The target is a bacterial protein annotated as a pathogenicity locus protein. The site is a mostly helical surface with short connecting loops, and the binder is a 116-residue nanobody (VHH).

Target sequence: MSKKEYSKNHTDQIEILKEFQTLPGVGKSVSMDYWNLGFRSLEEIRIADPEKLYVLCCKLHGGYVDRCMLYVFRCVHYSLNTKKPNSEKLKWWNWKDTEKNQKSKR

Starting nanobody: QLQLVESGGGLVQAGGSLRLSCTASGSGFNAGWFRQGPGKEREFVAYILAGNGATYYADSVKGRFTISRDNAKNTLYLQMNSLKSEDTAVYYCAANPSRYSRGFVWGKGTRVTVSS

Modelled complex:
Amino acid sequence: MSKKEYSKNHTDQIEILKEFQTLPGVGKSVSMDYWNLGFRSLEEIRIADPEKLYVLCCKLHGGYVDRCMLYVFRCVHYSLNTKKPNSEKLKWWNWKDTEKNQKSKR
Amino acid sequence: QLQLVESGGGLVQAGGSLRLSCTASGSGFNAGWFRQGPGKEREFVAYILAGNGATYYADSVKGRFTISRDNAKNTLYLQMNSLKSEDTAVYYCAANPSRYSRGFVWGKGTRVTVSS
């Protein structure tokens, strides 16, 4: 890999991570989790079932991940699949475990 | 650079099955299927991640369609069972061309018509 190709790849990664960080509850750490799970675009994230994504995230980290991560995944999925989102539903802590959230219709 | 060629579309009776293929000029990338029905916007059908092989499906096709990949042949498949008239659409293969690309490359599409 040439120095120019390496530099371009690093720049592309930074731009993708910045785009992920526009999502509710997604900072530098969570954006890198999406990257390491294989995601490269908001469209790919939009189609991912949050319950399945949490399981994969636990595997990525070698064990248990705080359930707040699942609440972020649920919130992100809602935000990307709703044209006129409710502002309260963009707060990831409102996606904690309840009968409704645990029985995703996906 | 990356090129995608779909095949396998055609006319099939409701309740029948069909397998779509998408041959790529490379491998090792995320890929999936989208479709556009008459008078409708293009919609997600199925997707597979390159690294972990995780698969995702639209609710309307879960349990009926199966996405799979043959890395040796650089070919993505969509097995469609229990076809319904609402599955009538042009089916498009889509893929990221590299591990650093956020954009999709799209195939030309293959038409599936489900008759009653």

Numbering runs sequentially along each chain and follows no antibody scheme. All structures and binding outcomes here are predicted, and none is measured.

In the starting model, nanobody Asn30, Tyr47 and Asn96 hydrogen bond to target Glu44, while nanobody Phe44, Leu49 and Tyr56 cover a patch formed by target Phe39, Ile47 and Ala48. The CDR3 loop adds contacts through Arg99, Tyr100, Arg102 and Phe104. This design is the first running best, and every mutation below is on the nanobody.

Trial 1 combines Y47F, T55V and Y56L, and is expected to leave affinity about the same. Phe47 still lies against target Glu44 but loses the tyrosine's hydrogen bond to it and the contact with target Ile47. Val55 gives up a backbone hydrogen bond to target Lys52, and Leu56 meets target Ile47 and Ala48 where Tyr56 covers target Phe39, Ala48 and Lys52. The three hydroxyls look dispensable, though gains and losses could be cancelling. The starting design stays.

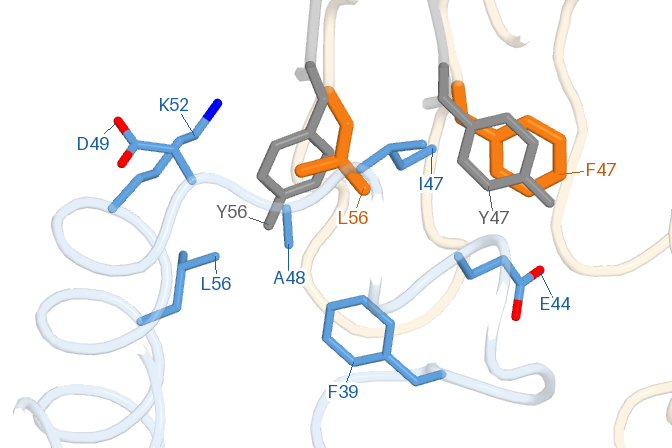
Y56L and Y47F, with old side chains in gray and new ones in orange, near target residues in blue, including Phe39, Glu44, Ile47 and Ala48. In every panel, a dashed line is a polar contact in that particular model; some don't hold up in repeat predictions, and the text doesn't count them.

Trial 2, with Y47V, S101T and F104L, is predicted to destabilize the complex severely. In the running best, Tyr47 rests on target Glu44 and Ile47, Phe104 rests on target Glu43 and Glu44, and Ser101 only grazes the surface. The variant cannot be placed reliably, so its contacts are unknown. Losing two aromatic rings is a plausible cause, but this trial cannot apportion blame.

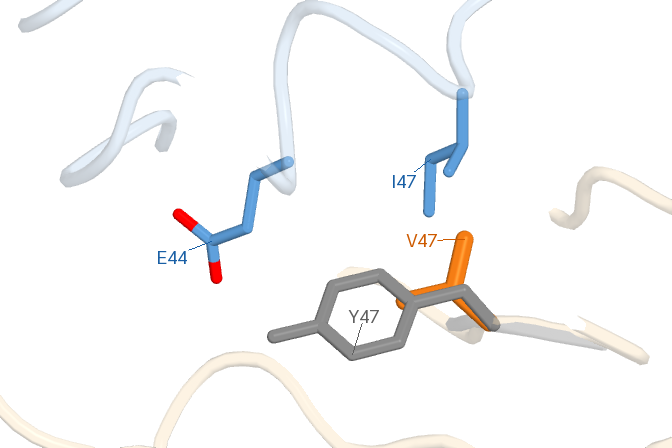
Y47V beside target Glu44 and Ile47, with the variant laid onto the earlier pose.

In trial 3, F104Y is expected to reduce affinity. The mutation adds only a hydroxyl to the ring lying against target Glu43 and Glu44, yet the binding mode becomes uncertain. Perhaps there is no room for that group, or no good partner to repay its desolvation.

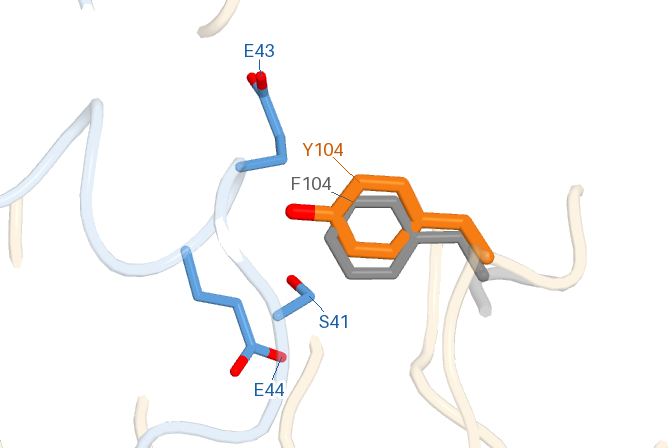
F104Y with target Ser41, Glu43 and Glu44.

Trial 4 makes N96G, which is predicted to destabilize the complex greatly. Asn96 hydrogen bonds to target Glu44, and the glycine variant gives no dependable structure to compare. The lost bond need not be the cause, since removing the whole side chain could also leave a cavity or loosen the base of CDR3.

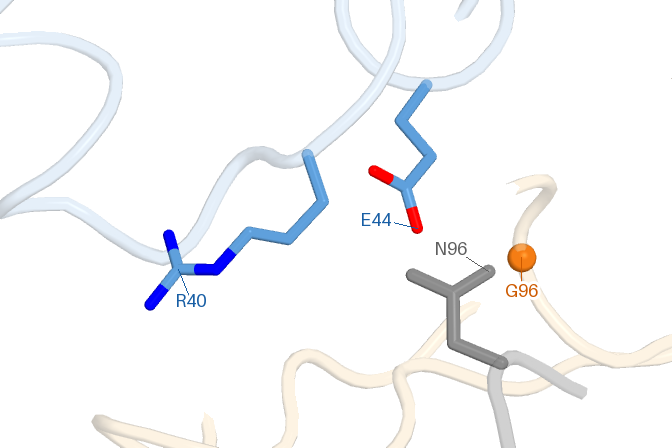
N96G near target Arg40 and Glu44.

Y47E, in trial 5, is expected to reduce affinity sharply. No trustworthy pose emerges, but the chemistry suggests a reason: a ring covering target Glu44 and Ile47 is removed, and a negative charge arrives next to the target's own carboxylate.

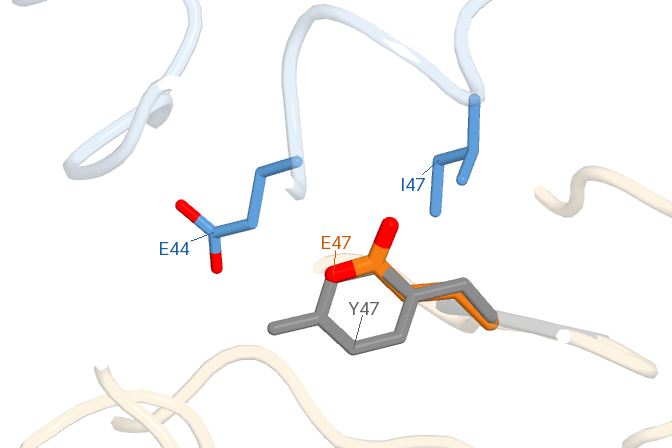
Y47E superimposed on the earlier pose, with target Glu44 and Ile47.

Trial 6 tests Y47V alone, and it is predicted to destabilize the complex strongly. The nanobody again has no well-defined placement, so this mutation suffices for a loss like that of trial 2. Valine is hydrophobic but probably too short to cover target Glu44 and Ile47. Given that phenylalanine is tolerated in trial 1, the ring seems to matter more than the hydroxyl.

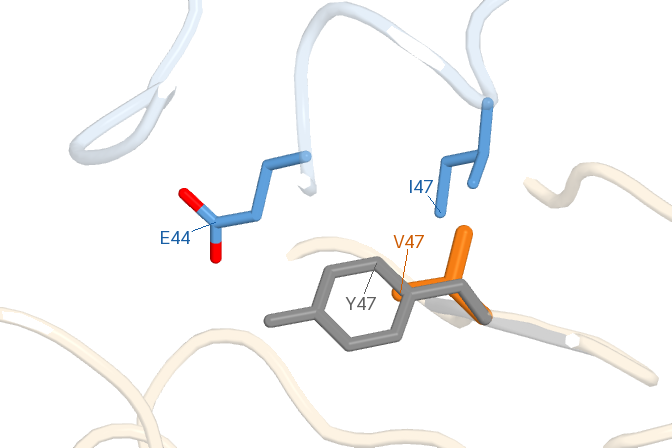
The single Y47V variant laid onto the earlier pose, next to target Glu44 and Ile47.

Trial 7 introduces R99Q and is expected to enhance affinity. Arg99 makes a backbone hydrogen bond to target Arg40, but also holds a positive charge close to it. Gln99 keeps the backbone bond and adds a side-chain hydrogen bond to the same residue. Relief of charge repulsion likely explains the gain, which comes even though nanobody Asn96 loses its bond to target Glu44. R99Q joins the running best.

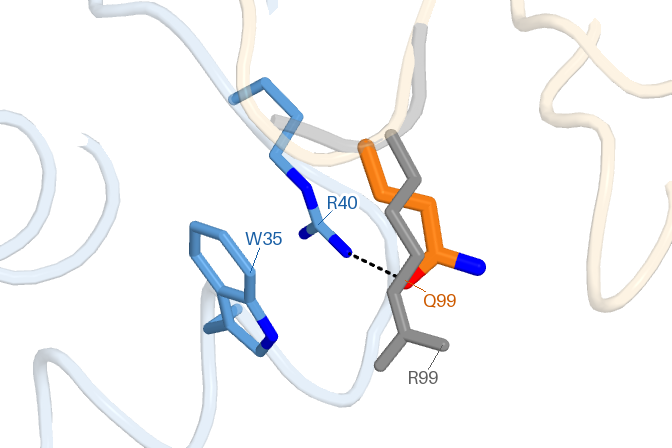
R99Q with target Trp35 and Arg40.

Together, F29Y, G51V and G103Y in trial 8 are predicted to stabilize the complex. None of the three original residues touches the target consistently. Now Tyr29 lies against target Arg40 and hydrogen bonds to it, and Val51 sits on target Gly38, whose lack of a side chain allows a close approach. Tyr103 makes no steady contact. The new contacts point to positions 29 and 51, but no mutation is isolated, and all three are carried forward.

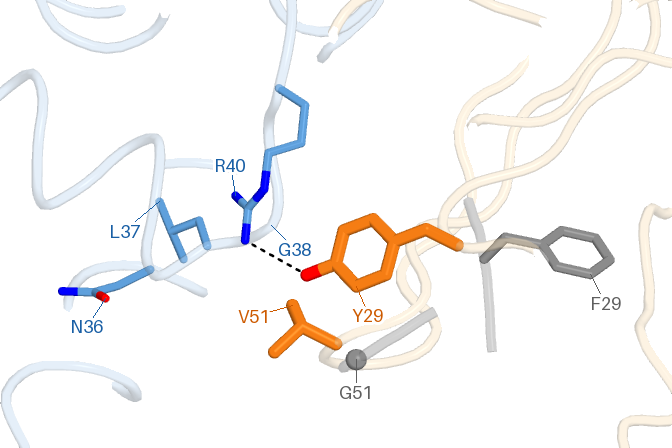
F29Y and G51V along target Asn36, Leu37, Gly38 and Arg40.

With N30Y, trial 9 is expected to reduce affinity by a wide margin. Asn30 bridges two parts of the target, hydrogen bonding to the backbone of Gly38 and to Glu44. The tyrosine variant has no reliable pose. A compact amide can serve two nearby partners, whereas a bulky ring probably cannot fit the same space.

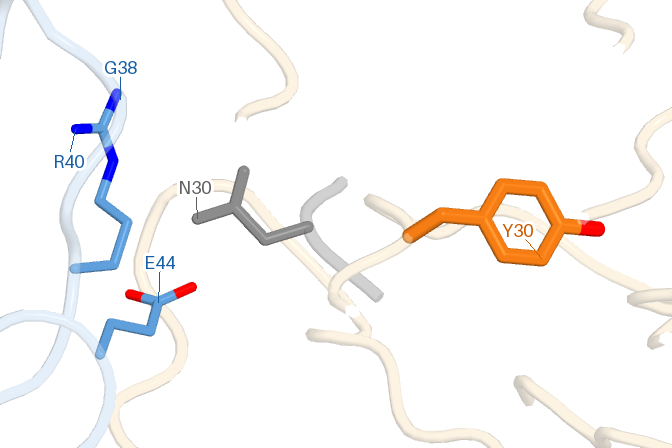
N30Y among target Gly38, Arg40 and Glu44.

Trial 10 makes N96L, which is predicted to stabilize the complex. By this point Asn96 only brushes target Glu44, and Leu96 instead packs against target Arg40. Arginine offers a sizeable packing surface despite its charge, so replacing an underused polar group with a hydrophobic one plausibly improves the fit. That also agrees with the loss seen for glycine. The running best now includes N96L.

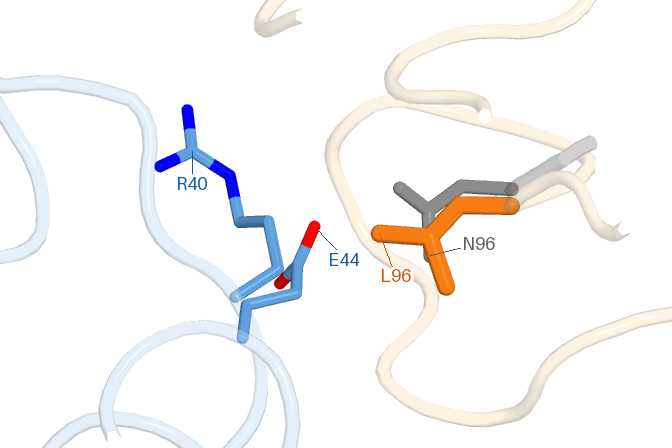
N96L beside target Arg40 and Glu44.

Predicted affinity hardly moves with R102K in trial 11. Arg102 contacts target Ile16 and Ser41 and forms a salt bridge with target Glu19. Lys102 keeps all of this except the serine contact, suggesting that either long, positive side chain will serve. Arginine is retained.

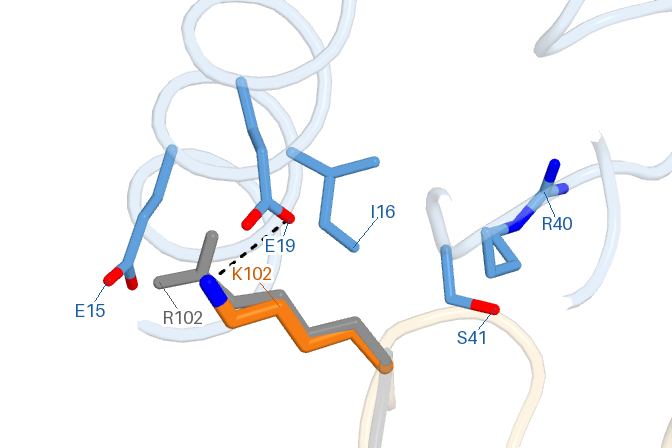
R102K with target Ile16, Glu19 and Ser41.

Trial 12, Y100G, is predicted to destabilize the complex substantially. Tyr100 lies against target Asn9 and Trp35, while Gly100 merely skims target Asp12 and Ile16. The effect spreads: nanobody Tyr29 loses its hold on target Arg40, and nanobody Gln99 loses its backbone bond there. New contacts, from nanobody Asn52 to target Leu37 and nanobody Leu96 to target Glu44, evidently do not compensate. The ring may both supply packing and position the loop.

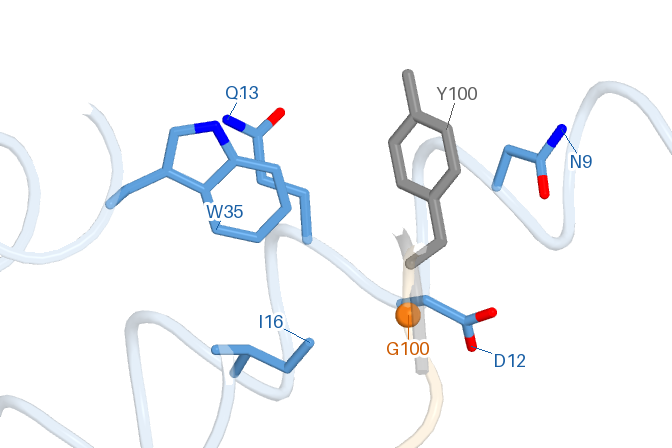
Y100G facing target Asn9, Asp12, Ile16 and Trp35.

In trial 13, Y47A is expected to reduce affinity drastically. Tyr47 still contacts target Glu44 and Ile47 in the running best, and with alanine the nanobody cannot be positioned with confidence. A methyl group presumably leaves that surface uncovered, and the gains made elsewhere do not rescue it.

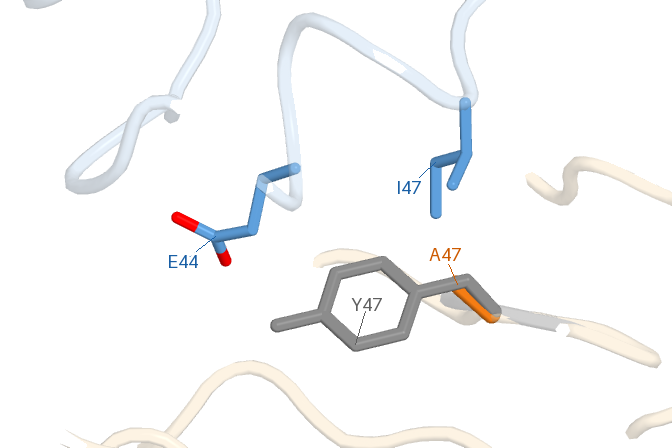
Y47A placed on the earlier pose, with target Glu44 and Ile47.

R102Q, in trial 14, is predicted to destabilize the complex severely. Gln102 holds no steady contact, so the salt bridge to target Glu19 and the packing on target Ile16 and Ser41 disappear. The nanobody shifts, its Tyr29 leaves target Arg40, and its Asn30 stops packing against target Glu44. Since lysine is tolerated, positive charge is the likely requirement. Compare trial 7, where the same substitution helps beside a target arginine: its value appears to depend on the charge across the interface.

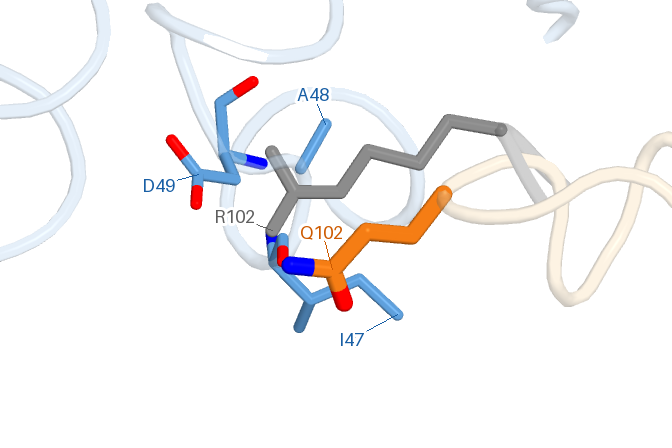
R102Q with the old binder laid onto the new pose, showing target Ile47, Ala48 and Asp49.

Trial 15 makes L96V, with no appreciable change in predicted stability. Val96 loses leucine's packing on target Arg40 and only grazes target Glu44. The contacts do not explain why this costs so little, though filling space at the base of CDR3 may be enough. Leu96 stays.

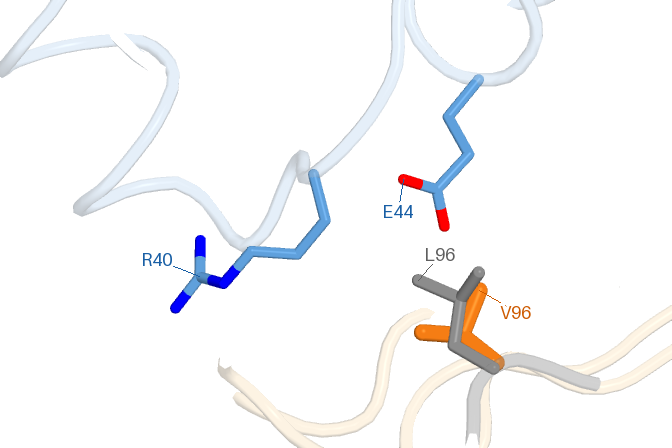
L96V near target Arg40 and Glu44.

V51I, in trial 16, is expected to leave affinity essentially unchanged. Val51 sits on target Gly38, whereas Ile51 lightly touches target Asn36, Leu37 and Gly38. The extra carbon apparently finds no pocket to fill, and valine is kept.

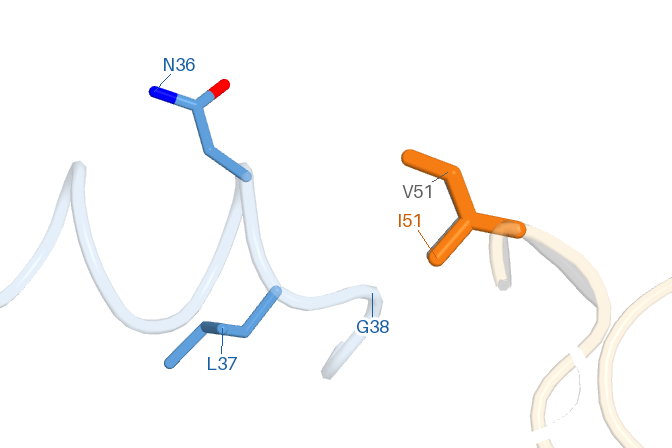
V51I beside target Asn36, Leu37 and Gly38.

The best design overall is the one from trial 10, carrying F29Y, G51V, N96L, R99Q and G103Y. Together these are expected to enhance affinity greatly over the start, and the interface is modelled with confidence.

Final nanobody: QLQLVESGGGLVQAGGSLRLSCTASGSGYNAGWFRQGPGKEREFVAYILAVNGATYYADSVKGRFTISRDNAKNTLYLQMNSLKSEDTAVYYCAALPSQYSRYFVWGKGTRVTVSS

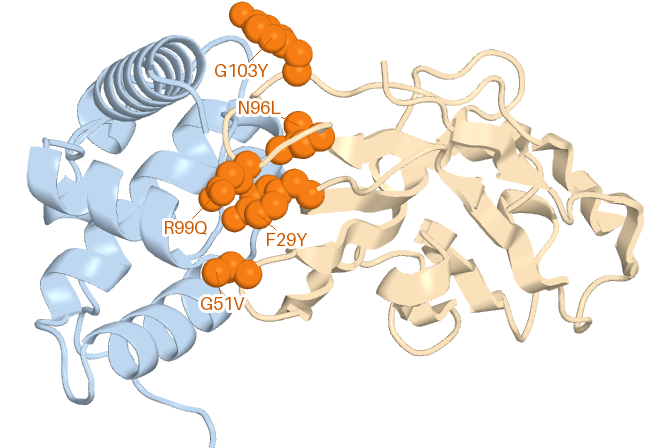
The whole final complex, with the target in pale blue, the nanobody in pale orange and the side chains that differ from the start as orange spheres.

The predictions favor a binder that surrounds target Glu44 with a compact hydrogen-bonding asparagine at position 30, an aromatic ring at 47 and phenylalanine at 104. They also favor tyrosine at 100 against target Asn9 and Trp35, and arginine or lysine at 102 to pair with target Glu19. Around target Arg40, the preference is for uncharged side chains: glutamine at 99 and leucine or valine at 96. Nanobody Tyr29 and Val51 extend the modelled interface, although their benefit is shown only as a group with Tyr103.

The changes to avoid, on these predictions, are a small or acidic residue at nanobody position 47, a bulky ring at 30, glycine at 96 or 100, an added hydroxyl at 104, a positive charge at 99 and loss of the positive charge at 102.